The target is NirD, the small subunit of nitrite reductase, from Pseudomonadota: MDKMTNWTDICDVNDILPNSGRAALYGGEQVAIFRITRNGKDAYFAVGNYDPCSGANVMSRGIVGNIGDKTVVASPVYKQHFCLDTGECLEEGQNLKTWPVRVEGDRVLLTS

The starting design is an antibody Fv: VH: QVQLQESGPGLVKPSQTLSLTCSFSGFSLTDILSIIGWIRQPSGKGLEWLAHILWNGKTRYNPSLKSRLTISKDTSKNQVSLKITSVTAADTAVYFCAHVDPDVAALAYWGQGTLVTVSS VL: DIQMTQSTSSLSASVGDRVTITCRASQSISIGLNWYQQKPGKAVKLLIYYVNNLQSGVPSRFSGSGSGTDYTLTISSLQQEDFATYFCQQDMGRVYTFGQGTKLEIK

Backbone model:
């Protein structure tokens, strides 16, 4: 009970196309939620939608890919890479904030 | 379909200001991730990026030319303009505008270009 | 700024040849590499974006490859309409730069 984490229901899993992102509002912040599909299995990641490179809330429209063993999203404007799991910018620049993501049934949940 | 067309003065005297206009259709500059850039090519030479303007109005300039360049937009007219001050013979080139397509994040659509000659 | 170098300014080839055009970046650019085709009297055409993705309407004989600092455009079987000038371009970061171009001519 005192270890209870409050998970917020955000959307259906199918509201996010495979290997793409969708913006959502959580806790007053825009969050980009990514659905990464590999070998028929999905993994979900949540990062800030604010792109520090362009100064706009566009990370949900970023280009997903891999650099080495890291799953990344590139800024849709200037193509700096951010690790989806950590938010780390692989070039010079600010990192993205991240949120824990859980899927229960067909619902995508976020917590802080 | 996306189309862009450049217009300019053709001939400009040294020290004057060169003004160029890009008229476009098939997209709106208010569309998210819509970007228009200007590129030039001196005769027999390569391509040089000059400036671009983002859908949110932010601008970027080639650092070597930044003090002389101004890019602006008129969203109601579907136009983007470029001004180059204090021109010299080195500014003689074909000038292109081009659109960064949001889906590919690259200069997917280019105008035909307009020749500008700087001569006395 | 990231400099792009196409060391070959002109290349002669025959219809049916396999042609490779190279481009080197002054520092790693990983995925911000595009290729363009320019013909006299025609609009510049995007061929390849994101290193190796073919733009819509571009024939499958064109392909891109590379990583880090070294990138290539390959035409697997040259056609008459492929004689043109080819430019690489990086768009990583906030300054776009082009290679000098490689003119592909009829042998």
């Amino acid at each position: 009970m005192d270890k209870m984490t409050n998970w917020t229901d955000i959307c259906d899993v199918n509201d996010i196309l495979p290997n793409s992102g969708r913006a959502a509002l959580y806790g007053g912040e825009q969050v980009a939620i990514f659905r990464i599909t590999r070998n028929g299995k999905d993994a979900y990641f949540a990062v800030g939608n604010y792109d520090p490179c362009s100064g706009a809330n566009v990370m949900s429209r970023g280009i997903v890919g891999n650099i080495g063993d890291k799953t990344v999203v590139a800024s849709p404007v200037y193509k700096q890479h951010f690790c989806l799991d950590t938010g780390e910018c692989l070039e010079e620049g600010q990192n993205l904030k991240t949120w824990p993501v859980r899927v229960e049934g067909d619902r995508v949940l976020l917590t802080s | 379909q996306v189309q862009l067309q450049e217009s300019g003065p053709g001939l400009v005297k040294p020290s004057q200001t060169l003004s160029l206009t890009c008229s476009f259709s098939g997209f709106s500059l208010t569309d998210i991730l819509s970007i228009i850039g200007w590129i030039r090519q001196p005769s027999g030479k390569g391509l040089e990026w000059l400036a671009h303007i983002l859908w949110n109005g932010k601008t970027r300039y080639n650092p070597s030319l930044k003090s002389r360049l101004t890019i602006s937009k008129d969203t109601s007219k579907n136009q983007v303009s470029l001004k180059i001050t204090s021109v010299t013979a080195a500014d003689t080139a074909v000038y292109f505008c081009a659109h960064v397509d949001p889906d590919v994040a690259a200069l997917a659509y280019w105008g035909q270009g307009t020749l500008v000659t700087v001569s006395s | 700024d990231i400099q792009m170098t196409q060391s070959t300014s002109s290349l002669s080839a025959s219809v049916g040849d396999r042609v490779t055009i190279t481009c080197r970046a002054s520092q790693s650019i990983s995925i911000g590499l595009n290729w363009y085709q320019q013909k006299p009297g025609k609009a510049v055409k995007l061929l390849i974006y994101y290193v190796n993705n073919l733009q819509s309407g571009v024939p499958s004989r064109f392909s891109g490859s590379g990583s880090g600092t070294d990138y290539t455009l390959t035409i697997s079987s040259l056609q008459q309409e492929d004689f043109a000038t080819y430019f690489c371009q990086q768009d990583m970061g906030r300054v776009y730069t082009f290679g000098q171009g490689t003119k592909l001519e009829i042998k």

The site on NirD combines strand residues Ile63, Ala74, Lys79 and His81 with loop residues Cys53, Ser54, Ala56, Val58, Arg61, Pro76, Val77, Tyr78 and Glu91. Antibody residues are marked VH or VL, and numbering runs sequentially along each chain. All structures and outcomes here are computed predictions about the interface, not measurements.

## VH A105L

What happens when this CDR-H3 alanine grows into leucine?

Prediction: The variant comes out ahead, and the change is kept. Leucine retains alanine's backbone hydrogen bond to target Lys79 and adds packing against target Ile63 and Pro76. Covering this nonpolar patch seems to outweigh VH Ile32 losing contact with target Val58.

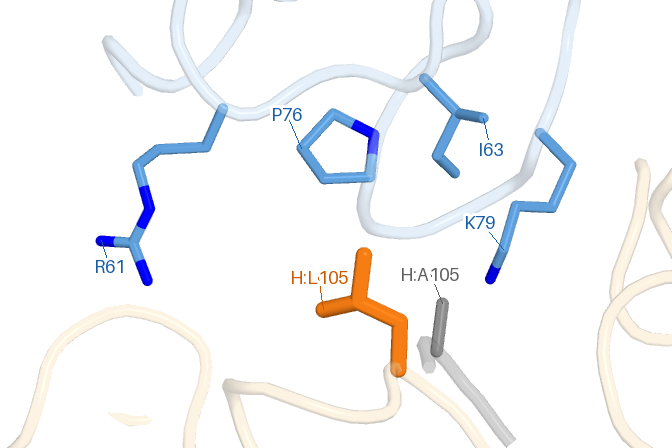
VH A105L is shown with the old side chain gray, the new one orange, and target Arg61, Ile63, Pro76 and Lys79 blue. Dashes in these pictures mark polar contacts in a single prediction; the text counts only contacts that most of the models share.

## VH L54D

How does aspartate fare in place of this CDR-H2 leucine?

Prediction: It falls behind the best design so far. Either residue only grazes NirD, but VH His52 loses target Tyr78 and VH Trp55 loses target Ala56. The charge may unsettle the loop, at a cost that new polar contacts elsewhere do not repay.

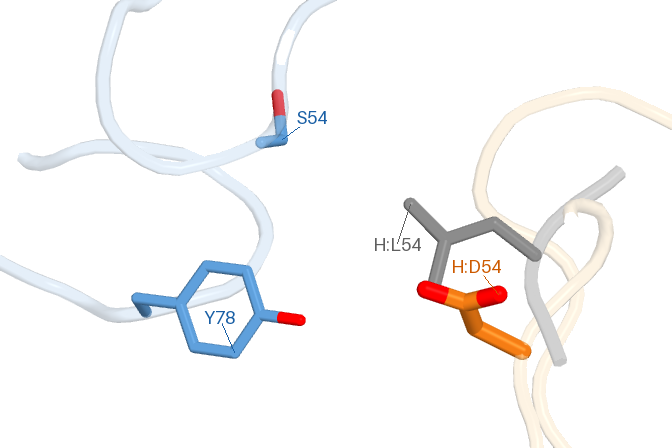
VH L54D appears with target Ser54 and Tyr78.

## VH N56Q

Does a longer amide in CDR-H2 matter?

Prediction: The two designs finish about level, so asparagine stays. Glutamine turns a glancing contact into a hydrogen bond with the backbone of target Ser54. Packing by VH His52 and VL Met92 disappears, perhaps cancelling the gain.

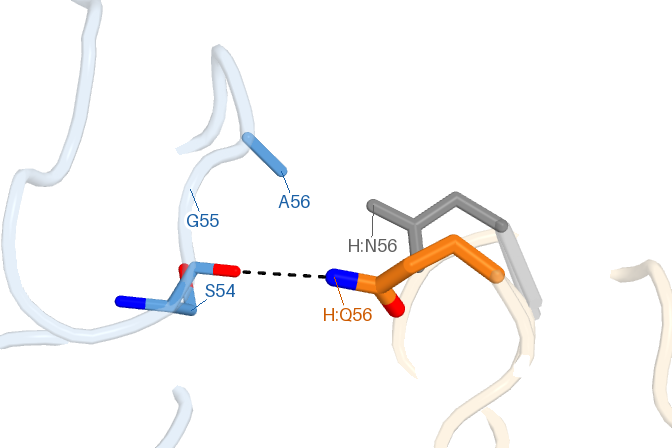
VH N56Q appears with target Ser54, Gly55 and Ala56.

## VH L105V

What if the new CDR-H3 leucine becomes valine?

Prediction: This variant lands far behind. Leucine packs against target Ile63 and Pro76, whereas with valine the complex cannot be placed reliably. Since the smaller alanine supports an interface, valine's branching next to the backbone may matter more than its size.

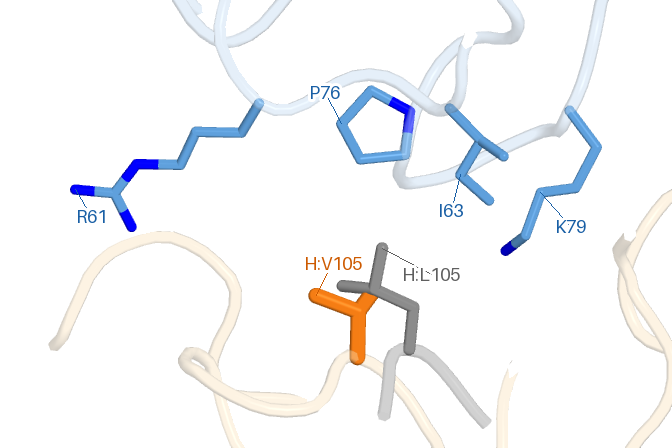
VH L105V appears with target Arg61, Ile63, Pro76 and Lys79.

## VL G32W

What follows from replacing a CDR-L1 glycine with tryptophan?

Prediction: Tryptophan comes out ahead and is carried forward. Glycine hardly reaches target Lys79, while the indole lies against target Ile63, Ala74 and Lys79 and hydrogen-bonds to His81. This broad coverage of the strands probably outweighs the contacts lost by VL Ser30, Ile31 and Met92.

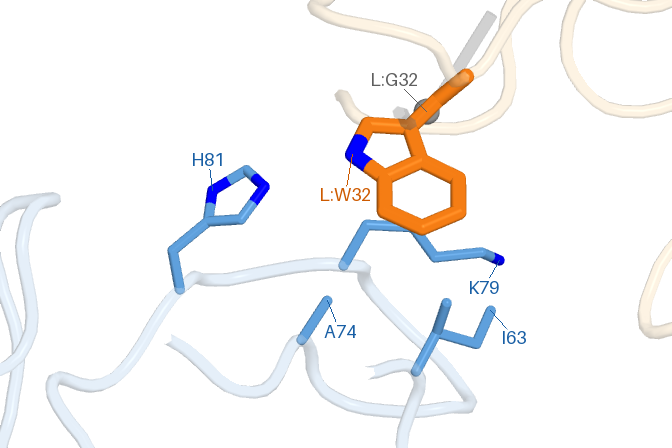
VL G32W appears with target Ile63, Ala74, Lys79 and His81.

## VL D91Y

How does tyrosine compare with aspartate at this CDR-L3 position?

Prediction: It trails by a wide margin. The change removes the carboxylate that forms a salt bridge with target Lys79, and no dependable arrangement of the complex emerges. That charge pair likely anchors the interface.

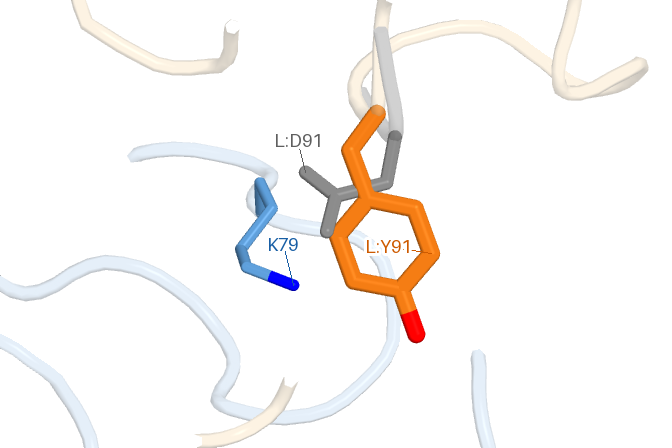
VL D91Y, laid onto the earlier design's pose, appears with target Lys79.

## VL M92R

What does arginine do in place of the neighbouring methionine?

Prediction: The variant comes out behind. Methionine rests against target Lys79; arginine instead contacts target His81 and forms a salt bridge with Glu91. That bridge may not compensate for lost packing and a positive charge near the lysine.

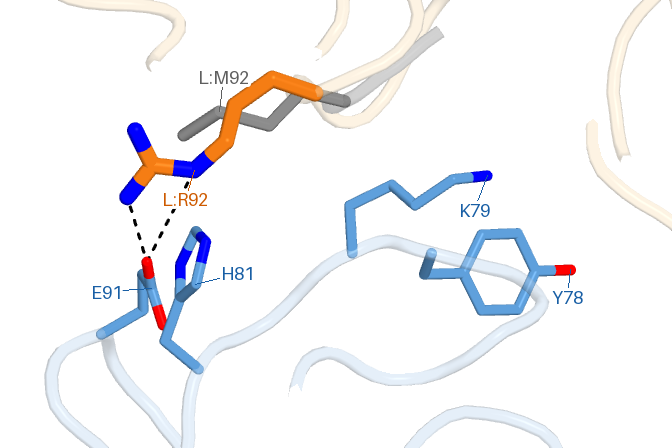
VL M92R appears with target Tyr78, Lys79, His81 and Glu91.

## VL M92Y

And if the same methionine becomes tyrosine?

Prediction: This variant moves ahead and becomes the best design so far. Tyrosine keeps the contact with target Lys79, extends it to His81 and Glu91, and hydrogen-bonds to that glutamate. A neutral ring with a polar tip seems suited to this patch of mixed charge.

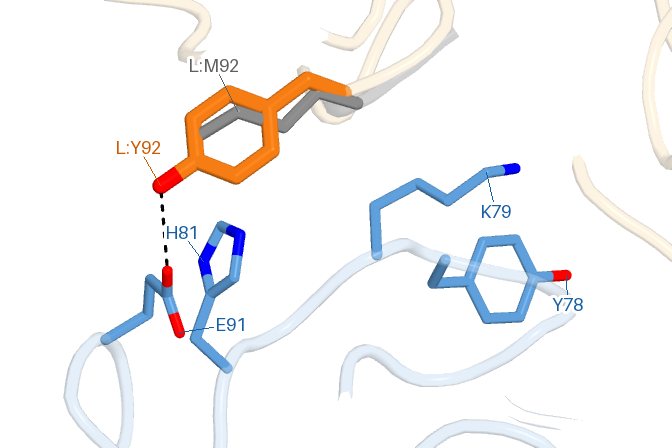
VL M92Y appears with target Tyr78, Lys79, His81 and Glu91.

## VH R60D

What comes of reversing this charge in CDR-H2?

Prediction: Aspartate finishes ahead and is retained. Arginine at this stage only packs against target Tyr78, whereas aspartate also hydrogen-bonds to it. VH Lys58 gains contacts with target Cys53 and Tyr78, and VL Gly93 bonds to the tyrosine's backbone, while VH His52 lets go of that residue. The benefit may come from this whole rearrangement.

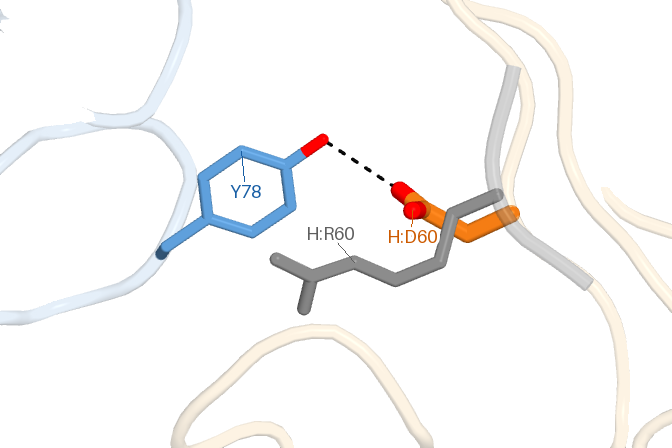
VH R60D appears with target Tyr78.

## VL W32F

How does phenylalanine compare with the CDR-L1 tryptophan?

Prediction: They are roughly even, and tryptophan stays. Phenylalanine covers the same target residues, Ile63, Ala74, Lys79 and His81, but lacks the hydrogen bond to the histidine. Aromatic packing appears to matter more than that bond, though polar contacts also shift elsewhere.

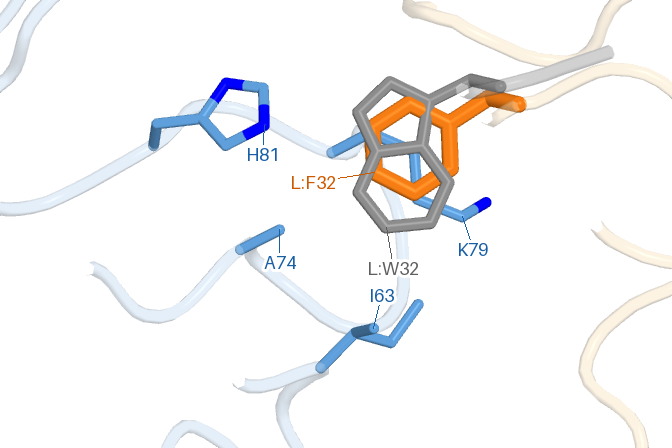
VL W32F appears with target Ile63, Ala74, Lys79 and His81.

## VL G93D

What happens when this CDR-L3 glycine becomes aspartate?

Prediction: The design drops far behind. Glycine's backbone hydrogen bond with the backbone of target Tyr78 disappears, as do contacts to that tyrosine from VH Lys58 and VL Arg94. The acid may disturb the loop, possibly through repulsion from target Glu91.

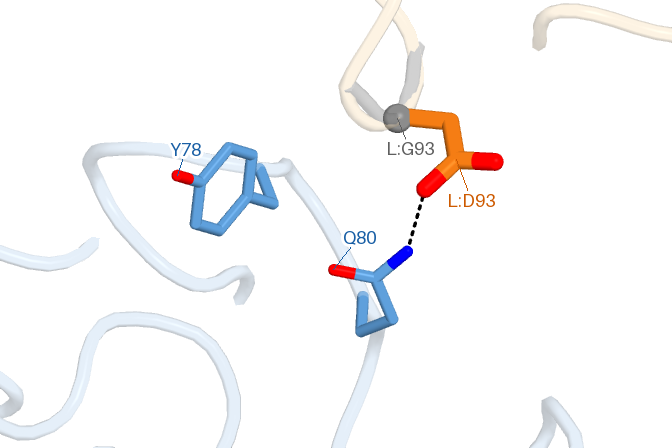
VL G93D appears with target Tyr78 and Gln80.

## VL G93M

What about methionine at the same position?

Prediction: The result is about a tie, so glycine remains. Methionine preserves the backbone bond with target Tyr78 and adds packing against target Gln80 and Glu91, while VH Lys58 loses its bond to target Cys53. Bulk alone therefore seems unlikely to explain the aspartate result.

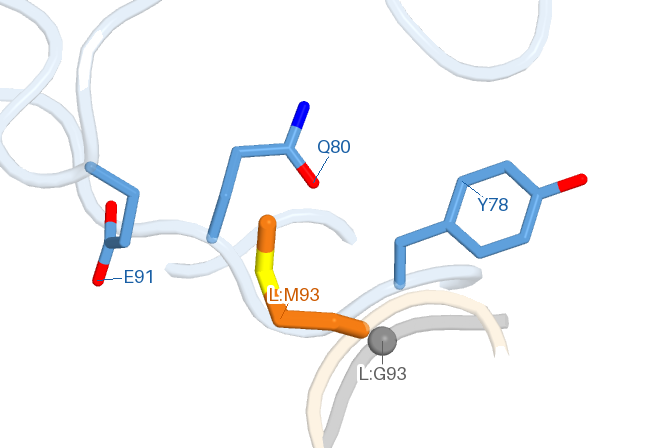
VL G93M appears with target Tyr78, Gln80 and Glu91.

## VL W32V

How does valine fare in place of the CDR-L1 tryptophan?

Prediction: It comes out far behind. Valine still touches target Lys79 but gives up Ile63, Ala74 and His81. It is probably too short to span the strands, and new contacts from VL Ser30 and VH Asp103 do not make up the difference.

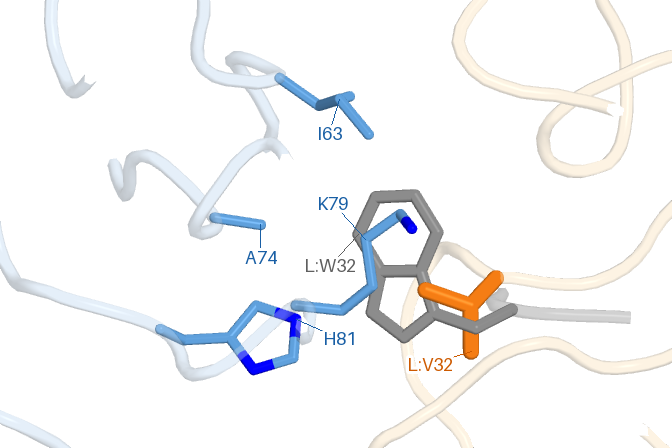
VL W32V appears with target Ile63, Ala74, Lys79 and His81.

## VL W32M

And if that tryptophan becomes methionine?

Prediction: The variant ends up behind the best design so far. Methionine reaches target Ile63 and Lys79 but misses Ala74 and His81. A flexible chain seems to replace only part of a flat ring's surface.

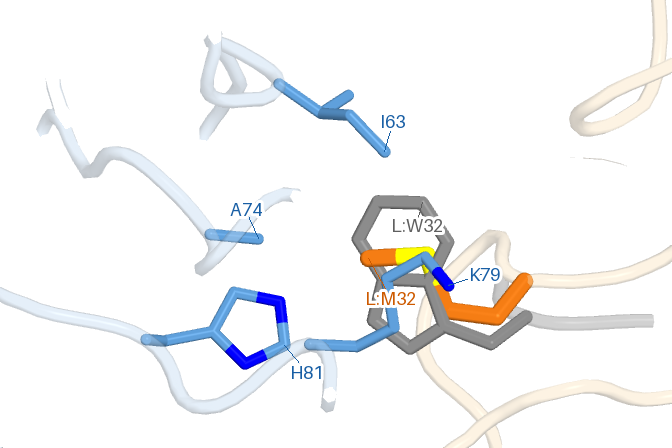
VL W32M appears with target Ile63, Ala74, Lys79 and His81.

## VL Q55H

What does exchanging glutamine for histidine do in CDR-L2?

Prediction: Neither design pulls ahead, and glutamine stays. Both residues lack any consistent contact with NirD, which probably explains the tie.

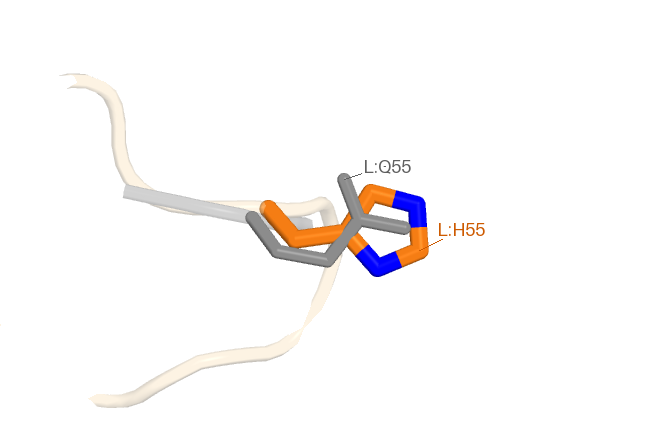
VL Q55H is shown with no target residue near enough to draw.

## VL Y92N

What if the CDR-L3 tyrosine at this position becomes asparagine?

Prediction: Asparagine falls behind. Tyrosine's packing against target Lys79, His81 and Glu91 is lost along with its hydrogen bond, and asparagine makes no lasting contact. The small amide presumably lacks the reach.

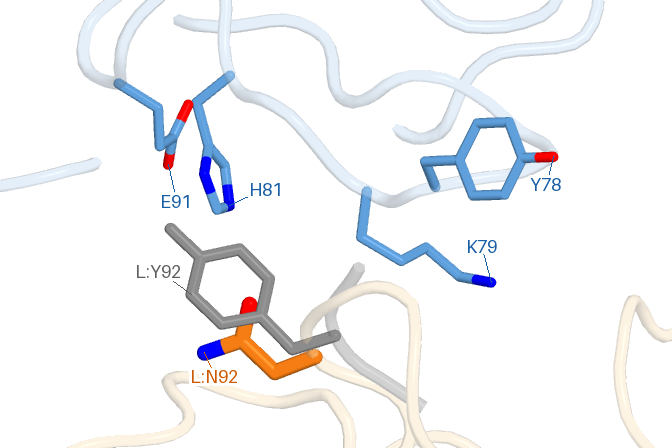
VL Y92N appears with target Tyr78, Lys79, His81 and Glu91.

## VH P102E

How does glutamate compare with this CDR-H3 proline?

Prediction: The variant comes out about level, and proline is kept. Proline only brushes target Arg61, and glutamate, despite its complementary charge, forms no stable contact with NirD.

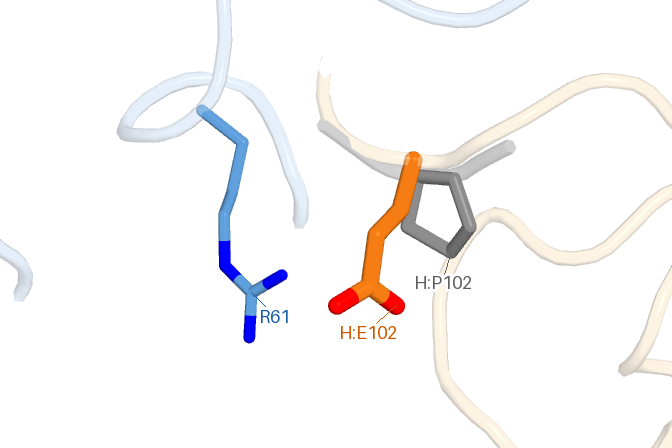
VH P102E appears with target Arg61.

## What NirD wants from a binder

The best design overall carries VH A105L, VH R60D, VL G32W and VL M92Y: VH: QVQLQESGPGLVKPSQTLSLTCSFSGFSLTDILSIIGWIRQPSGKGLEWLAHILWNGKTDYNPSLKSRLTISKDTSKNQVSLKITSVTAADTAVYFCAHVDPDVLALAYWGQGTLVTVSS VL: DIQMTQSTSSLSASVGDRVTITCRASQSISIWLNWYQQKPGKAVKLLIYYVNNLQSGVPSRFSGSGSGTDYTLTISSLQQEDFATYFCQQDYGRVYTFGQGTKLEIK

It comes out far ahead of the start in the prediction, with a confidently modelled interface.

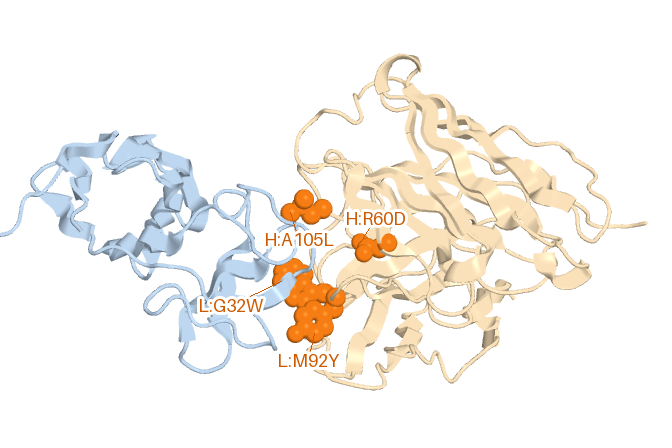
The final complex is shown with the target pale blue, the binder pale orange, and side chains that differ from the start as orange spheres.

Around target Lys79, the predictions favor a salt bridge surrounded by packing. VL Asp91 supplies the charge, tryptophan or phenylalanine at VL 32 covers the strands, VL Tyr92 reaches target His81 and Glu91, and VH Leu105 covers target Ile63 and Pro76.

Around target Tyr78, they favor a hydrogen-bond network involving VH Asp60, VL Arg94 and the backbone of VL 93, where glycine or methionine serves. VH Leu33, VH Trp55 and VL Tyr50 add further packing, though no variant tests them.

For predicted binding, the choices to avoid are aspartate at VH 54 or VL 93, valine at VH 105, tyrosine at VL 91, arginine or asparagine at VL 92, and glycine, valine or methionine at VL 32.